# Side-chain changes in a minibinder against bacterial dihydrofolate reductase

The target is bacterial dihydrofolate reductase.

Target sequence: MRTVSAIVAMATNRCIGRDNTLPWRLPADLKRFKQLTMGHTLVMGRKTYESIGRPLPGRTMVVVTRQRDYAPEGVQVAHSLEQALELARGDEVFIAGGADLYRQAMPHVRRLHLTRIGRDYEGDTFFPEVDLSGWKLVTEEHHPATATEPPFSFLTYER

Starting binder sequence: GILKVKIIIHRPTKEQIAELKELFAKYGVEIKEQTPNKIIVELEAPEETNKAFFEELELLILEFMN

In silico complex, binder last:
Amino acid sequence: MRTVSAIVAMATNRCIGRDNTLPWRLPADLKRFKQLTMGHTLVMGRKTYESIGRPLPGRTMVVVTRQRDYAPEGVQVAHSLEQALELARGDEVFIAGGADLYRQAMPHVRRLHLTRIGRDYEGDTFFPEVDLSGWKLVTEEHHPATATEPPFSFLTYER
Amino acid sequence: GILKVKIIIHRPTKEQIAELKELFAKYGVEIKEQTPNKIIVELEAPEETNKAFFEELELLILEFMN
């Protein structure tokens, strides 16, 4: 049975992006993303994929788009979330954004790999509101603020 | 063998363009096309020569992912 996971970093106000980029710089979060997703299927929307511009090495990339002639090299293309989940292989598939895809995916998601950044950020893109009260917090790792970084936590929720 | 990689970043910010150009200049990477809406990079080199470049590139583009 395959686990559908979401992986996301978000601010206290649920901001996940501003002006086609992240409003924060957290090297530990990038390393965590790479470590968690290596060897797994990554599912993302077309705009999110286009922000990184190439397949991530060691991951199987599935891009969701309604564009029927979209065919970049090195990725699989799906035209619905359901099709993308059918293409996924292995025991865990990671939904990696953007906001619309997260919203569509949440009914399927049983594991949330959350980086919670302990301040608000102004932005234009937000993670959907999710009531986590019915989820179990299974791991947590807290990182205090430094001179250059806000406080943040790596949290894993399951249901 | 020759490694050909096409990287297409859409709607990069001015800051993202500057960071990409700095990385590309560090490794001698040629920009094939730049318009206001995208940057296209092609590489032709032995894979081992480009290993450090691709490691730095991955960490940089993960900063862009939204």
């Amino acid at each position: 049975m395959r686990t559908v996971s979401a992986i996301v970093a978000m601010a206290t106000n649920r901001c996940i992006g501003r002006d086609n980029t992240l409003p924060w710089r957290l090297p530990a979060d990038l390393k965590r993303f790479k470590q968690l997703t290596m060897g797994h299927t990554l599912v993302m929307g077309r705009k999110t994929y286009e922000s990184i511009g190439r397949p991530l090495p060691g991951r199987t990339m599935v891009v969701v788009t309604r564009q029927r002639d979209y065919a970049p090299e090195g990725v699989q293309v799906a035209h619905s979330l359901e099709q993308a989940l059918e293409l996924a292989r292995g025991d865990e598939v990671f939904i990696a954004g953007g906001a619309d895809l997260y919203r569509q995916a949440m009914p399927h998601v049983r594991r949330l790999h959350l980086t919670r950044i302990g301040r608000d950020y102004e932005g234009d893109t937000f993670f959907p509101e999710v009531d986590l009260s019915g989820w179990k917090l299974v791991t947590e790792e807290h990182h205090p603020a430094t001179a250059t970084e806000p406080p943040f936590s790596f949290l894993t929720y399951e249901r | 063998g020759i490694l050909k990689v096409k990287i297409i970043i859409h709607r990069p910010t001015k800051e993202q363009i500057a960071e990409l150009k700095e990385l590309f200049a560090k490794y001698g990477v040629e920009i094939k096309e730049q318009t206001p809406n995208k940057i296209i990079v092609e590489l032709e080199a032995p894979e081992e020569t480009n290993k450090a470049f691709f490691e730095e590139l991955e960490l940089l583009i993960l900063e862009f992912m939204n």

All structures and binding effects here are computed estimates that still need testing in the lab.

## I to V at position 61, F to W at position 64

Changing I to V at position 61 and F to W at position 64 is evaluated for its effect on binding, and the predicted call is strongly unfavorable. In the starting binder, I61 on the second helix rests against target I52 and R54, while F64 only grazes target N20, T21 and S51. The variant cannot be placed reliably on the target. Valine may leave a gap, or tryptophan may be too bulky, but the pair cannot separate those explanations. The starting design remains the current lead.

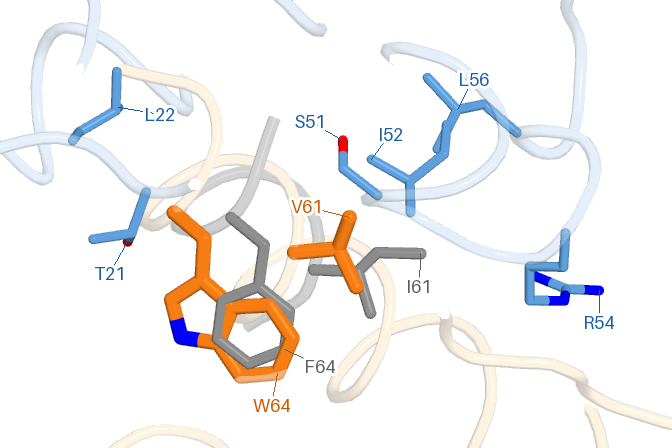
I to V at position 61 and F to W at position 64, overlaid on the earlier pose near target S51, I52 and R54, with old side chains gray, new ones orange and target residues blue. These views use one predicted model apiece and draw its polar contacts as dashes; the discussion ignores those that don't recur across predictions.

## E to W at position 63

One change is made to the binder: E to W at position 63. The predicted outcome for binding is a steep decline. Binder E63 lies against target R25 and L30 and forms a salt bridge with R25. With tryptophan there, no dependable binding pose emerges. Losing the charge pair and crowding the site with a large ring could both contribute, and E63 stays.

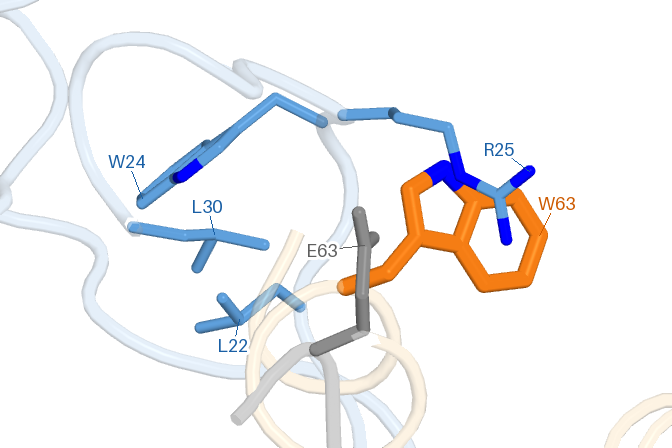
E to W at position 63, overlaid on the earlier pose beside target L22, W24, R25 and L30.

## I to W at position 9, E to Q at position 55

Status of I to W at position 9 with E to Q at position 55: predicted affinity falls far below the current lead. Binder I9 skims target E50 through G53, and binder E55 just reaches target K34. Such light contacts do not explain why the variant has no convincing pose, though added bulk or lost negative charge might. Neither change is kept.

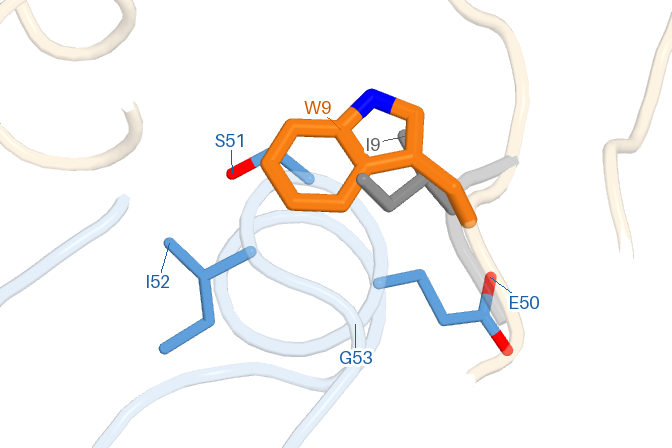
I to W at position 9, overlaid on the earlier pose along target E50 through G53.

## I to L at position 61, E to Q at position 63

For I to L at position 61 with E to Q at position 63, the computed call on binding is favorable. Binder L61 keeps the same partners as isoleucine, target I52 and R54. Q63 gives up the salt bridge to target R25 but still leans on it. Its side chain now hydrogen bonds to the backbone of target L22 and W24, and its own backbone bonds to target T21 and L22. Nearby, binder L62 picks up target L30, and the F64 backbone bonds to target S51.

An amide can donate hydrogen bonds where a carboxylate cannot, which plausibly suits this target loop, although leucine may share the credit. This variant becomes the current lead.

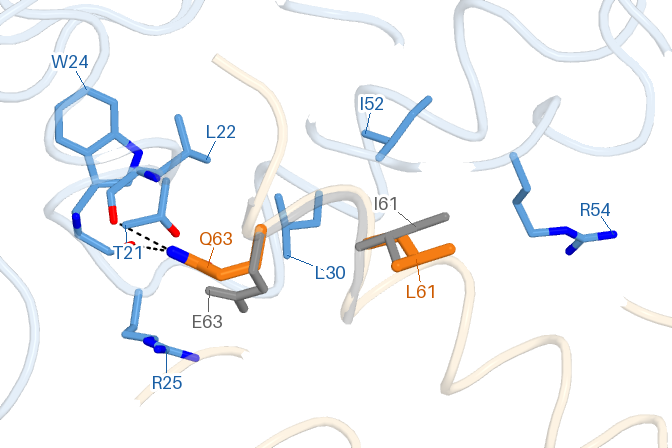
I to L at position 61 and E to Q at position 63, with target T21, L22, W24, R25, I52 and R54.

## H to F at position 10, L to Y at position 62

Two changes are made: H to F at position 10 and L to Y at position 62. Modelled binding declines sharply. In the current lead, binder H10 contacts target E50, and L62 nestles among target L30, F33 and L56. The variant finds no trustworthy placement. That greasy patch may have no room for tyrosine and its hydroxyl, or phenylalanine may be a poor neighbor for the acidic E50. Both changes are dropped.

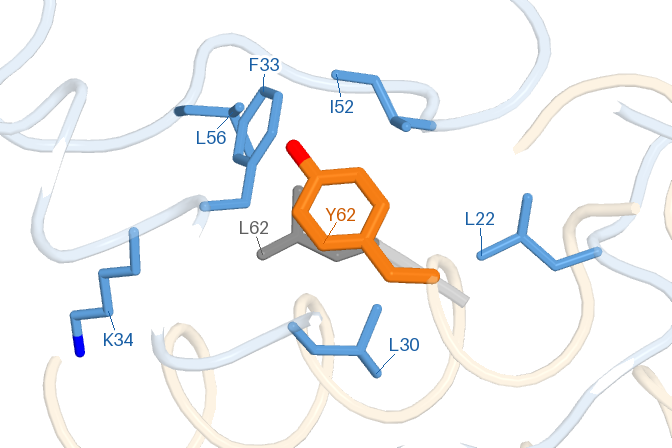
L to Y at position 62, overlaid on the earlier pose among target L30, F33 and L56.

## N to Q at position 66

Status of N to Q at position 66: predicted affinity is about level with the current lead. The binder's terminal N66 touches target N20, and its backbone hydrogen bonds to target T48 and S51. The longer glutamine also reaches target G17 and bonds to N20, but the S51 bond disappears. The gains and the loss seem to cancel, and N66 stays.

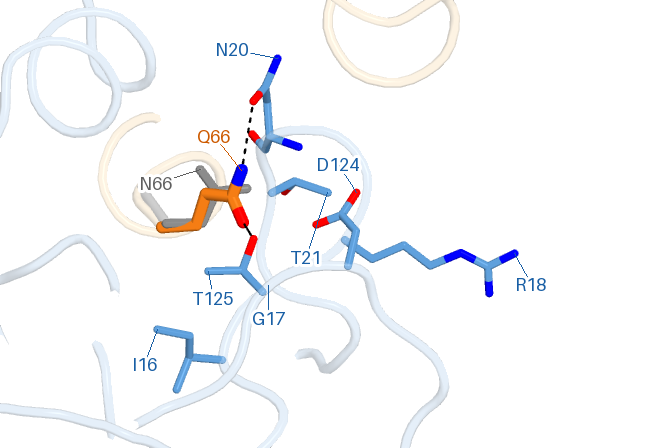
N to Q at position 66, near target G17, R18, N20 and T21.

## Q to L at position 16, F to V at position 64

Changing Q to L at position 16 and F to V at position 64 draws an unfavorable prediction for binding. Q16, on the binder's first helix, hydrogen bonds to the backbone of target N20. Leucine's side chain cannot do that and merely brushes target S51. V64 preserves the backbone bond that F64 makes to S51.

Elsewhere, the backbone bond to target G53 moves from binder I8 to H10, H10 shifts its packing from target E50 to G53, and binder E58 loses its salt bridge to target K34. The lost polar contacts may explain the decline. The current lead stands.

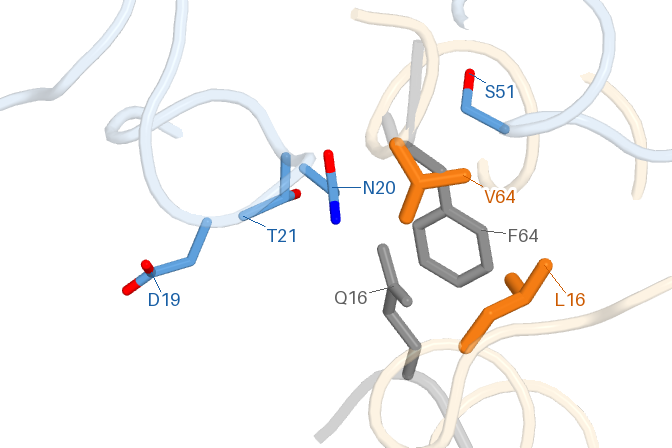
Q to L at position 16 and F to V at position 64, with target D19, N20, T21 and S51.

## E to Y at position 58, Q to V at position 63

The binder takes two changes: E to Y at position 58 and Q to V at position 63. The expected outcome is much weaker binding. Binder E58 lies against target K34 and L56 and forms salt bridges with K34 and R59, while Q63 grips the target loop around L22. Tyrosine lacks the charge and valine lacks the amide, so either could explain why no reliable pose remains. Neither is carried forward.

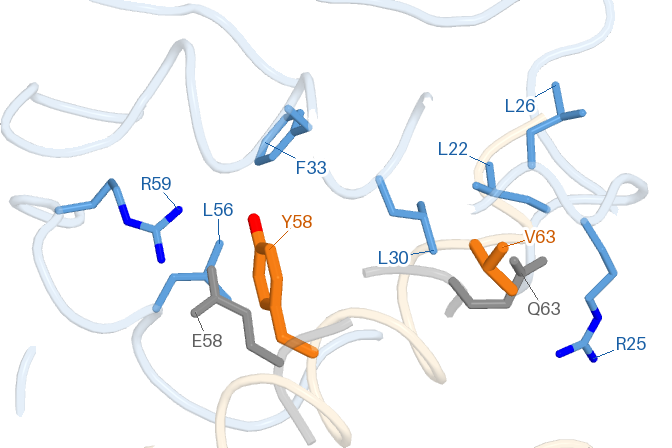
E to Y at position 58 and Q to V at position 63, overlaid on the earlier pose near target L22, R25, L56 and R59.

## F to Y at position 54

With F to Y at position 54, the current lead's computed affinity is roughly retained. Binder F54 makes only glancing contact with target R54, and tyrosine does the same. The added hydroxyl apparently finds nothing useful to do, so the current lead keeps F54.

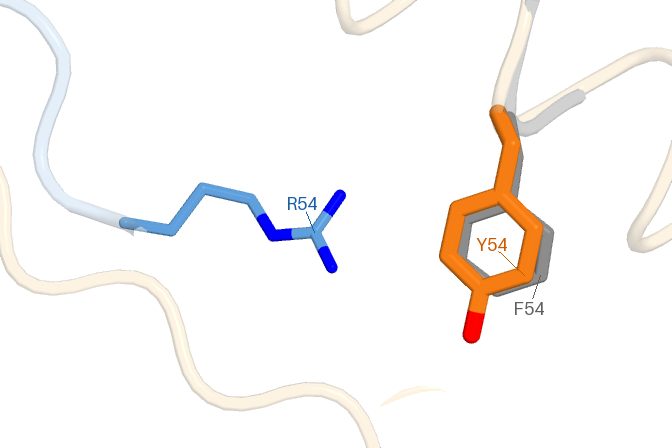
F to Y at binder position 54, beside target R54.

## E to S at position 19, L to M at position 62

The combination of E to S at position 19 and L to M at position 62 is evaluated, and the predicted call is strongly unfavorable. Binder E19 forms a salt bridge with target R25, whereas the short, neutral serine holds no lasting contact. M62 meets the same target residues as leucine: L30, F33 and L56. The binder's N66 backbone also loses its bond to target S51. The missing salt bridge is the most visible suspect, but methionine could also fit less snugly. The variant is set aside.

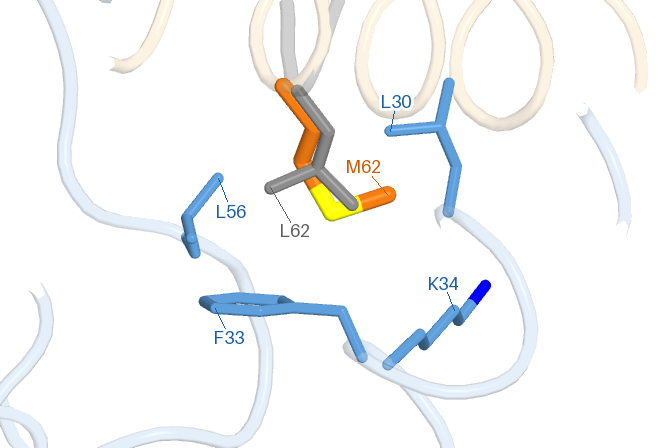
L to M at position 62, among target L30, F33, K34 and L56.

## I to H at position 9, Q to F at position 63

Here the changes are I to H at position 9 and Q to F at position 63. The modelled outcome for binding is a large decline. Binder I9 has only slight contact with target E50 through G53, but Q63 bonds to the backbone of target L22 and W24 in a way a phenyl ring cannot. That may be why the variant has no credible pose, although histidine could contribute. The current lead is unchanged.

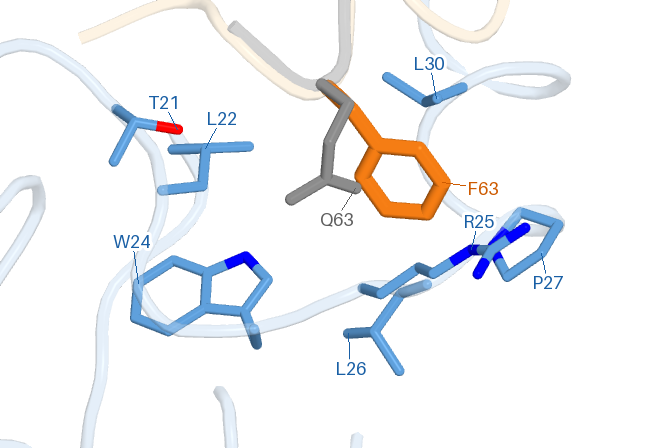
Q to F at position 63, by target T21, L22, W24 and R25.

## F to E at position 54, E to D at position 55

Status of F to E at position 54 with E to D at position 55: predicted affinity improves over the current lead. Binder E55 hardly engages target K34, whereas the shorter D55 forms a salt bridge with it. Binder E54, like the phenylalanine it replaces, only grazes target R54, and it also brushes P57.

The backbone bond to target G53 passes from binder I8 to H10, and I9 settles against G53. Binder Q16 switches from the backbone of target N20 to that of S51. Extra negative charge probably suits this basic edge of the target, though neither change is tested alone. This variant is now the current lead.

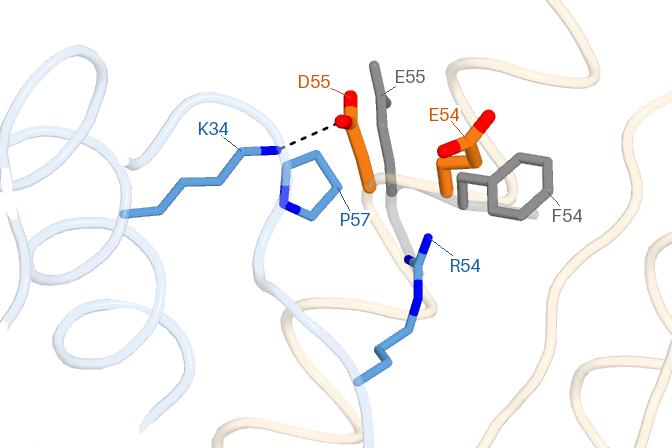
F to E at position 54 and E to D at position 55, with target K34, R54 and P57.

## L to Q at position 62

For L to Q at position 62, the computed call on binding is strongly unfavorable. Binder Q62 still meets target L30 and F33 and adds a hydrogen bond to the L30 backbone, but it loses leucine's contact with L56. A new salt bridge from binder E54 to target R54 and contact between binder L61 and target I52 do not compensate. The likely cost is burying a polar amide in a hydrophobic patch. L62 stays.

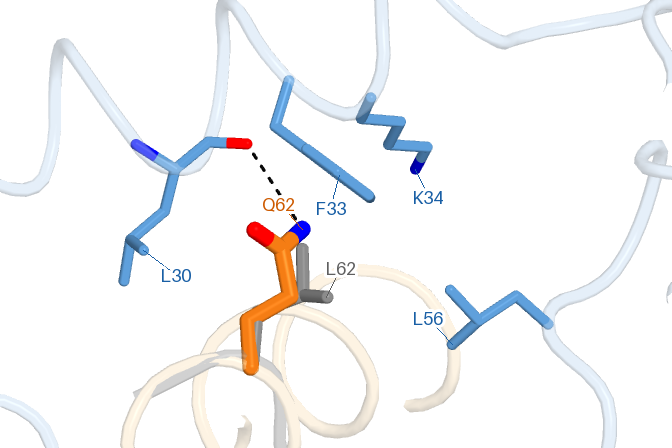
L to Q at position 62, among target L30, F33, K34 and L56.

## E to S at position 54, F to M at position 64

Two changes are made: E to S at position 54 and F to M at position 64. Predicted binding drops steeply. Binder S54 keeps a faint contact with target P57 but no longer reaches R54. M64 retains the backbone bond to target S51 while losing the ring's packing against T21, and binder L62 comes away from target L30. Weaker charge attraction and looser packing may both matter. Neither change is kept.

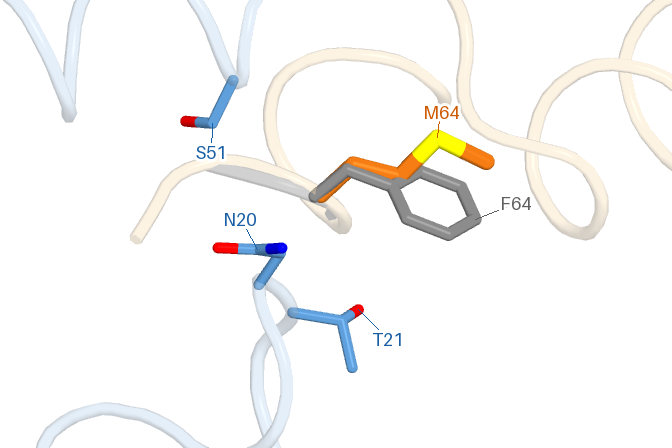
F to M at position 64, near target N20, T21 and S51.

## E to F at position 19, L to Y at position 61

Status of E to F at position 19 with L to Y at position 61: expected affinity is greatly diminished versus the current lead. Binder F19 rests on target R25 but cannot replace glutamate's salt bridge. Y61 keeps leucine's contact with target R54, hydrogen bonds to it and also reaches I52. Meanwhile, binder I7 loses target R54 and I9 loses target G53. Tyrosine may be nudging those neighbors aside, and the lost charge pair could hurt as well. The current lead holds.

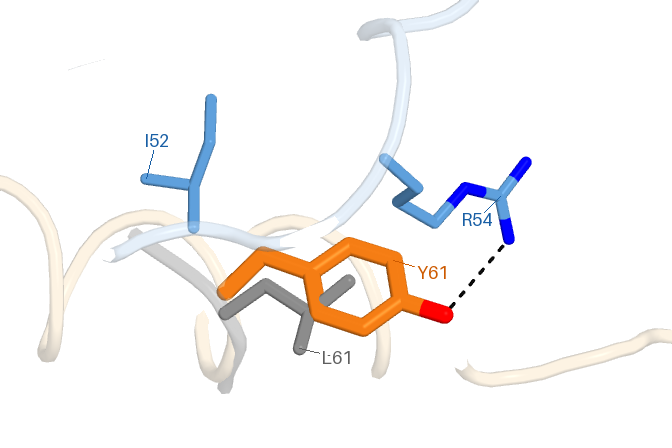
L to Y at position 61, against target I52 and R54.

## D to N at position 55, M to Y at position 65

Changing D to N at position 55 and M to Y at position 65 is evaluated for binding, and the modelled call is unfavorable. Binder N55 reduces the salt bridge with target K34 to a hydrogen bond. Y65 keeps methionine's contacts with target F33, T48 and I52, reaches A96, and hydrogen bonds to the A96 backbone and to Y102. The lost charge, or the cost of fitting a rigid ring, may outweigh those additions. D55 and M65 stay.

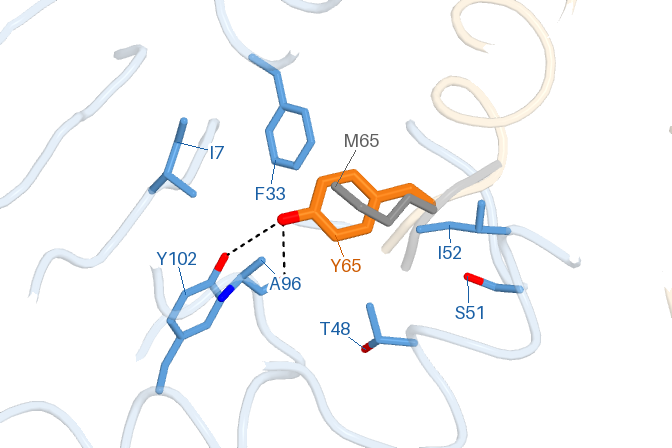
M to Y at position 65, among target F33, T48, I52, A96 and Y102.

## P to S at position 46

One change is made to the binder: P to S at position 46. The predicted outcome for binding is essentially no change. Neither residue makes a persistent target contact from this binder loop, which fits the neutral result. The current lead keeps P46.

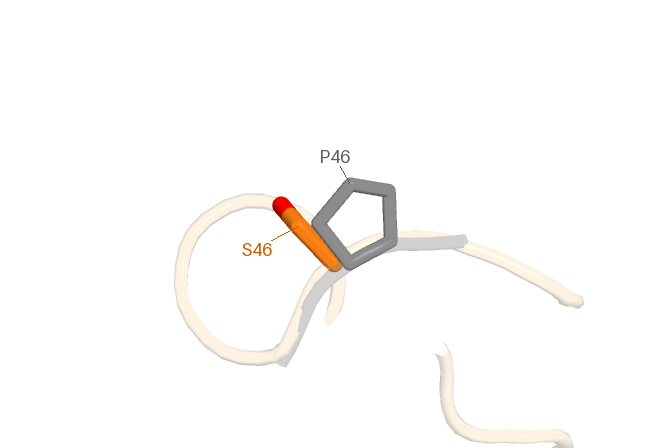
P to S at position 46, with no target residue close enough to show.

## R to E at position 11

Status of R to E at position 11: computed affinity improves over the current lead. Binder R11, in a loop, forms a salt bridge with target E50, while E11 has no stable target contact, so the local contacts do not explain the gain.

The binder's first strand does rearrange. V5 now lies against target R54, I7 moves from R54 to G53, and I8 regains its backbone bond to G53 as I9 and H10 release that residue. Removing the salt bridge may let the strand seat better. The change is carried forward.

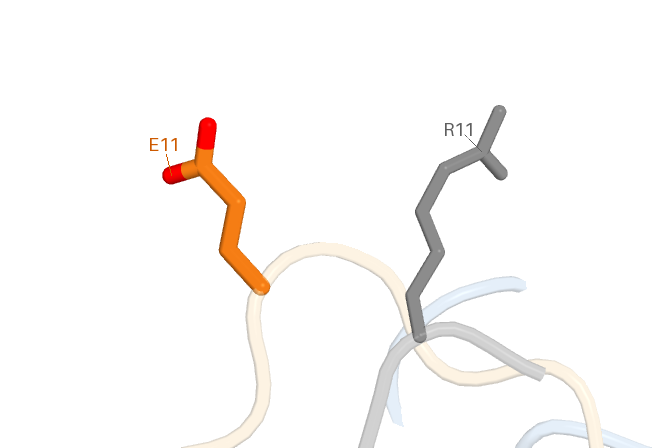
R to E at position 11, with the old binder overlaid on the new pose and no target residue close enough to show.

## The resulting design and what the target wants

The best design overall combines R to E at position 11, F to E at position 54, E to D at position 55, I to L at position 61 and E to Q at position 63. It is predicted to bind far better than the start, and its interface is modelled with confidence.

Final sequence: GILKVKIIIHEPTKEQIAELKELFAKYGVEIKEQTPNKIIVELEAPEETNKAFEDELELLLLQFMN

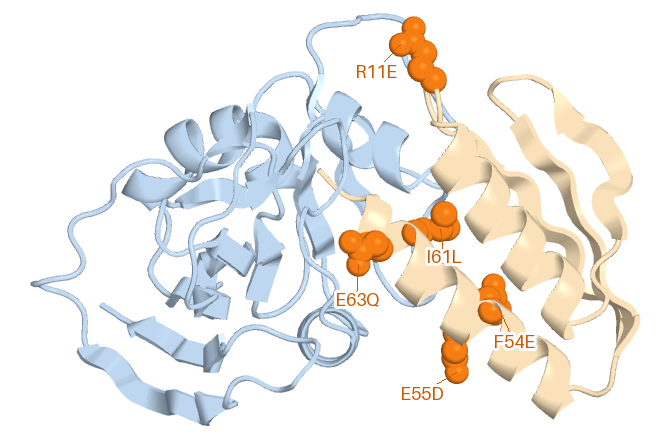
The whole final complex, with the target pale blue, the binder pale orange and side chains that differ from the start as orange spheres.

The predictions favor a hydrophobic center built from the binder's second helix and tail. L59 covers target L30 and K31, L61 covers I52 and R54, L62 covers F33 and L56, and M65 covers F33, T48 and I52. Leucine at position 62 has the most direct support, since glutamine there is very costly on its own.

Around that center, they favor acidic binder residues facing basic target residues: E19 with R25, E54 with R54, D55 with K34, and E58 with K34 and R59. Amides suit the target loop from N20 to W24, whose backbone is held by binder Q16 and Q63. Binder I8 and H10 add backbone bonds to target G53 and E50, and glutamate is preferred over arginine at nearby position 11.

The predictions argue against aromatic or valine substitutions at binder position 63. They also suggest avoiding loss of the acids, rings at positions 9, 61 and 62, and replacement of F64, although all of these warnings except tryptophan at 63 rest on paired changes. Serine at 46 and glutamine at 66 are tolerated. Added contacts alone are a poor guide here, and predicted binding is best when the center stays hydrophobic and the surrounding charge pairs and backbone bonds stay in place.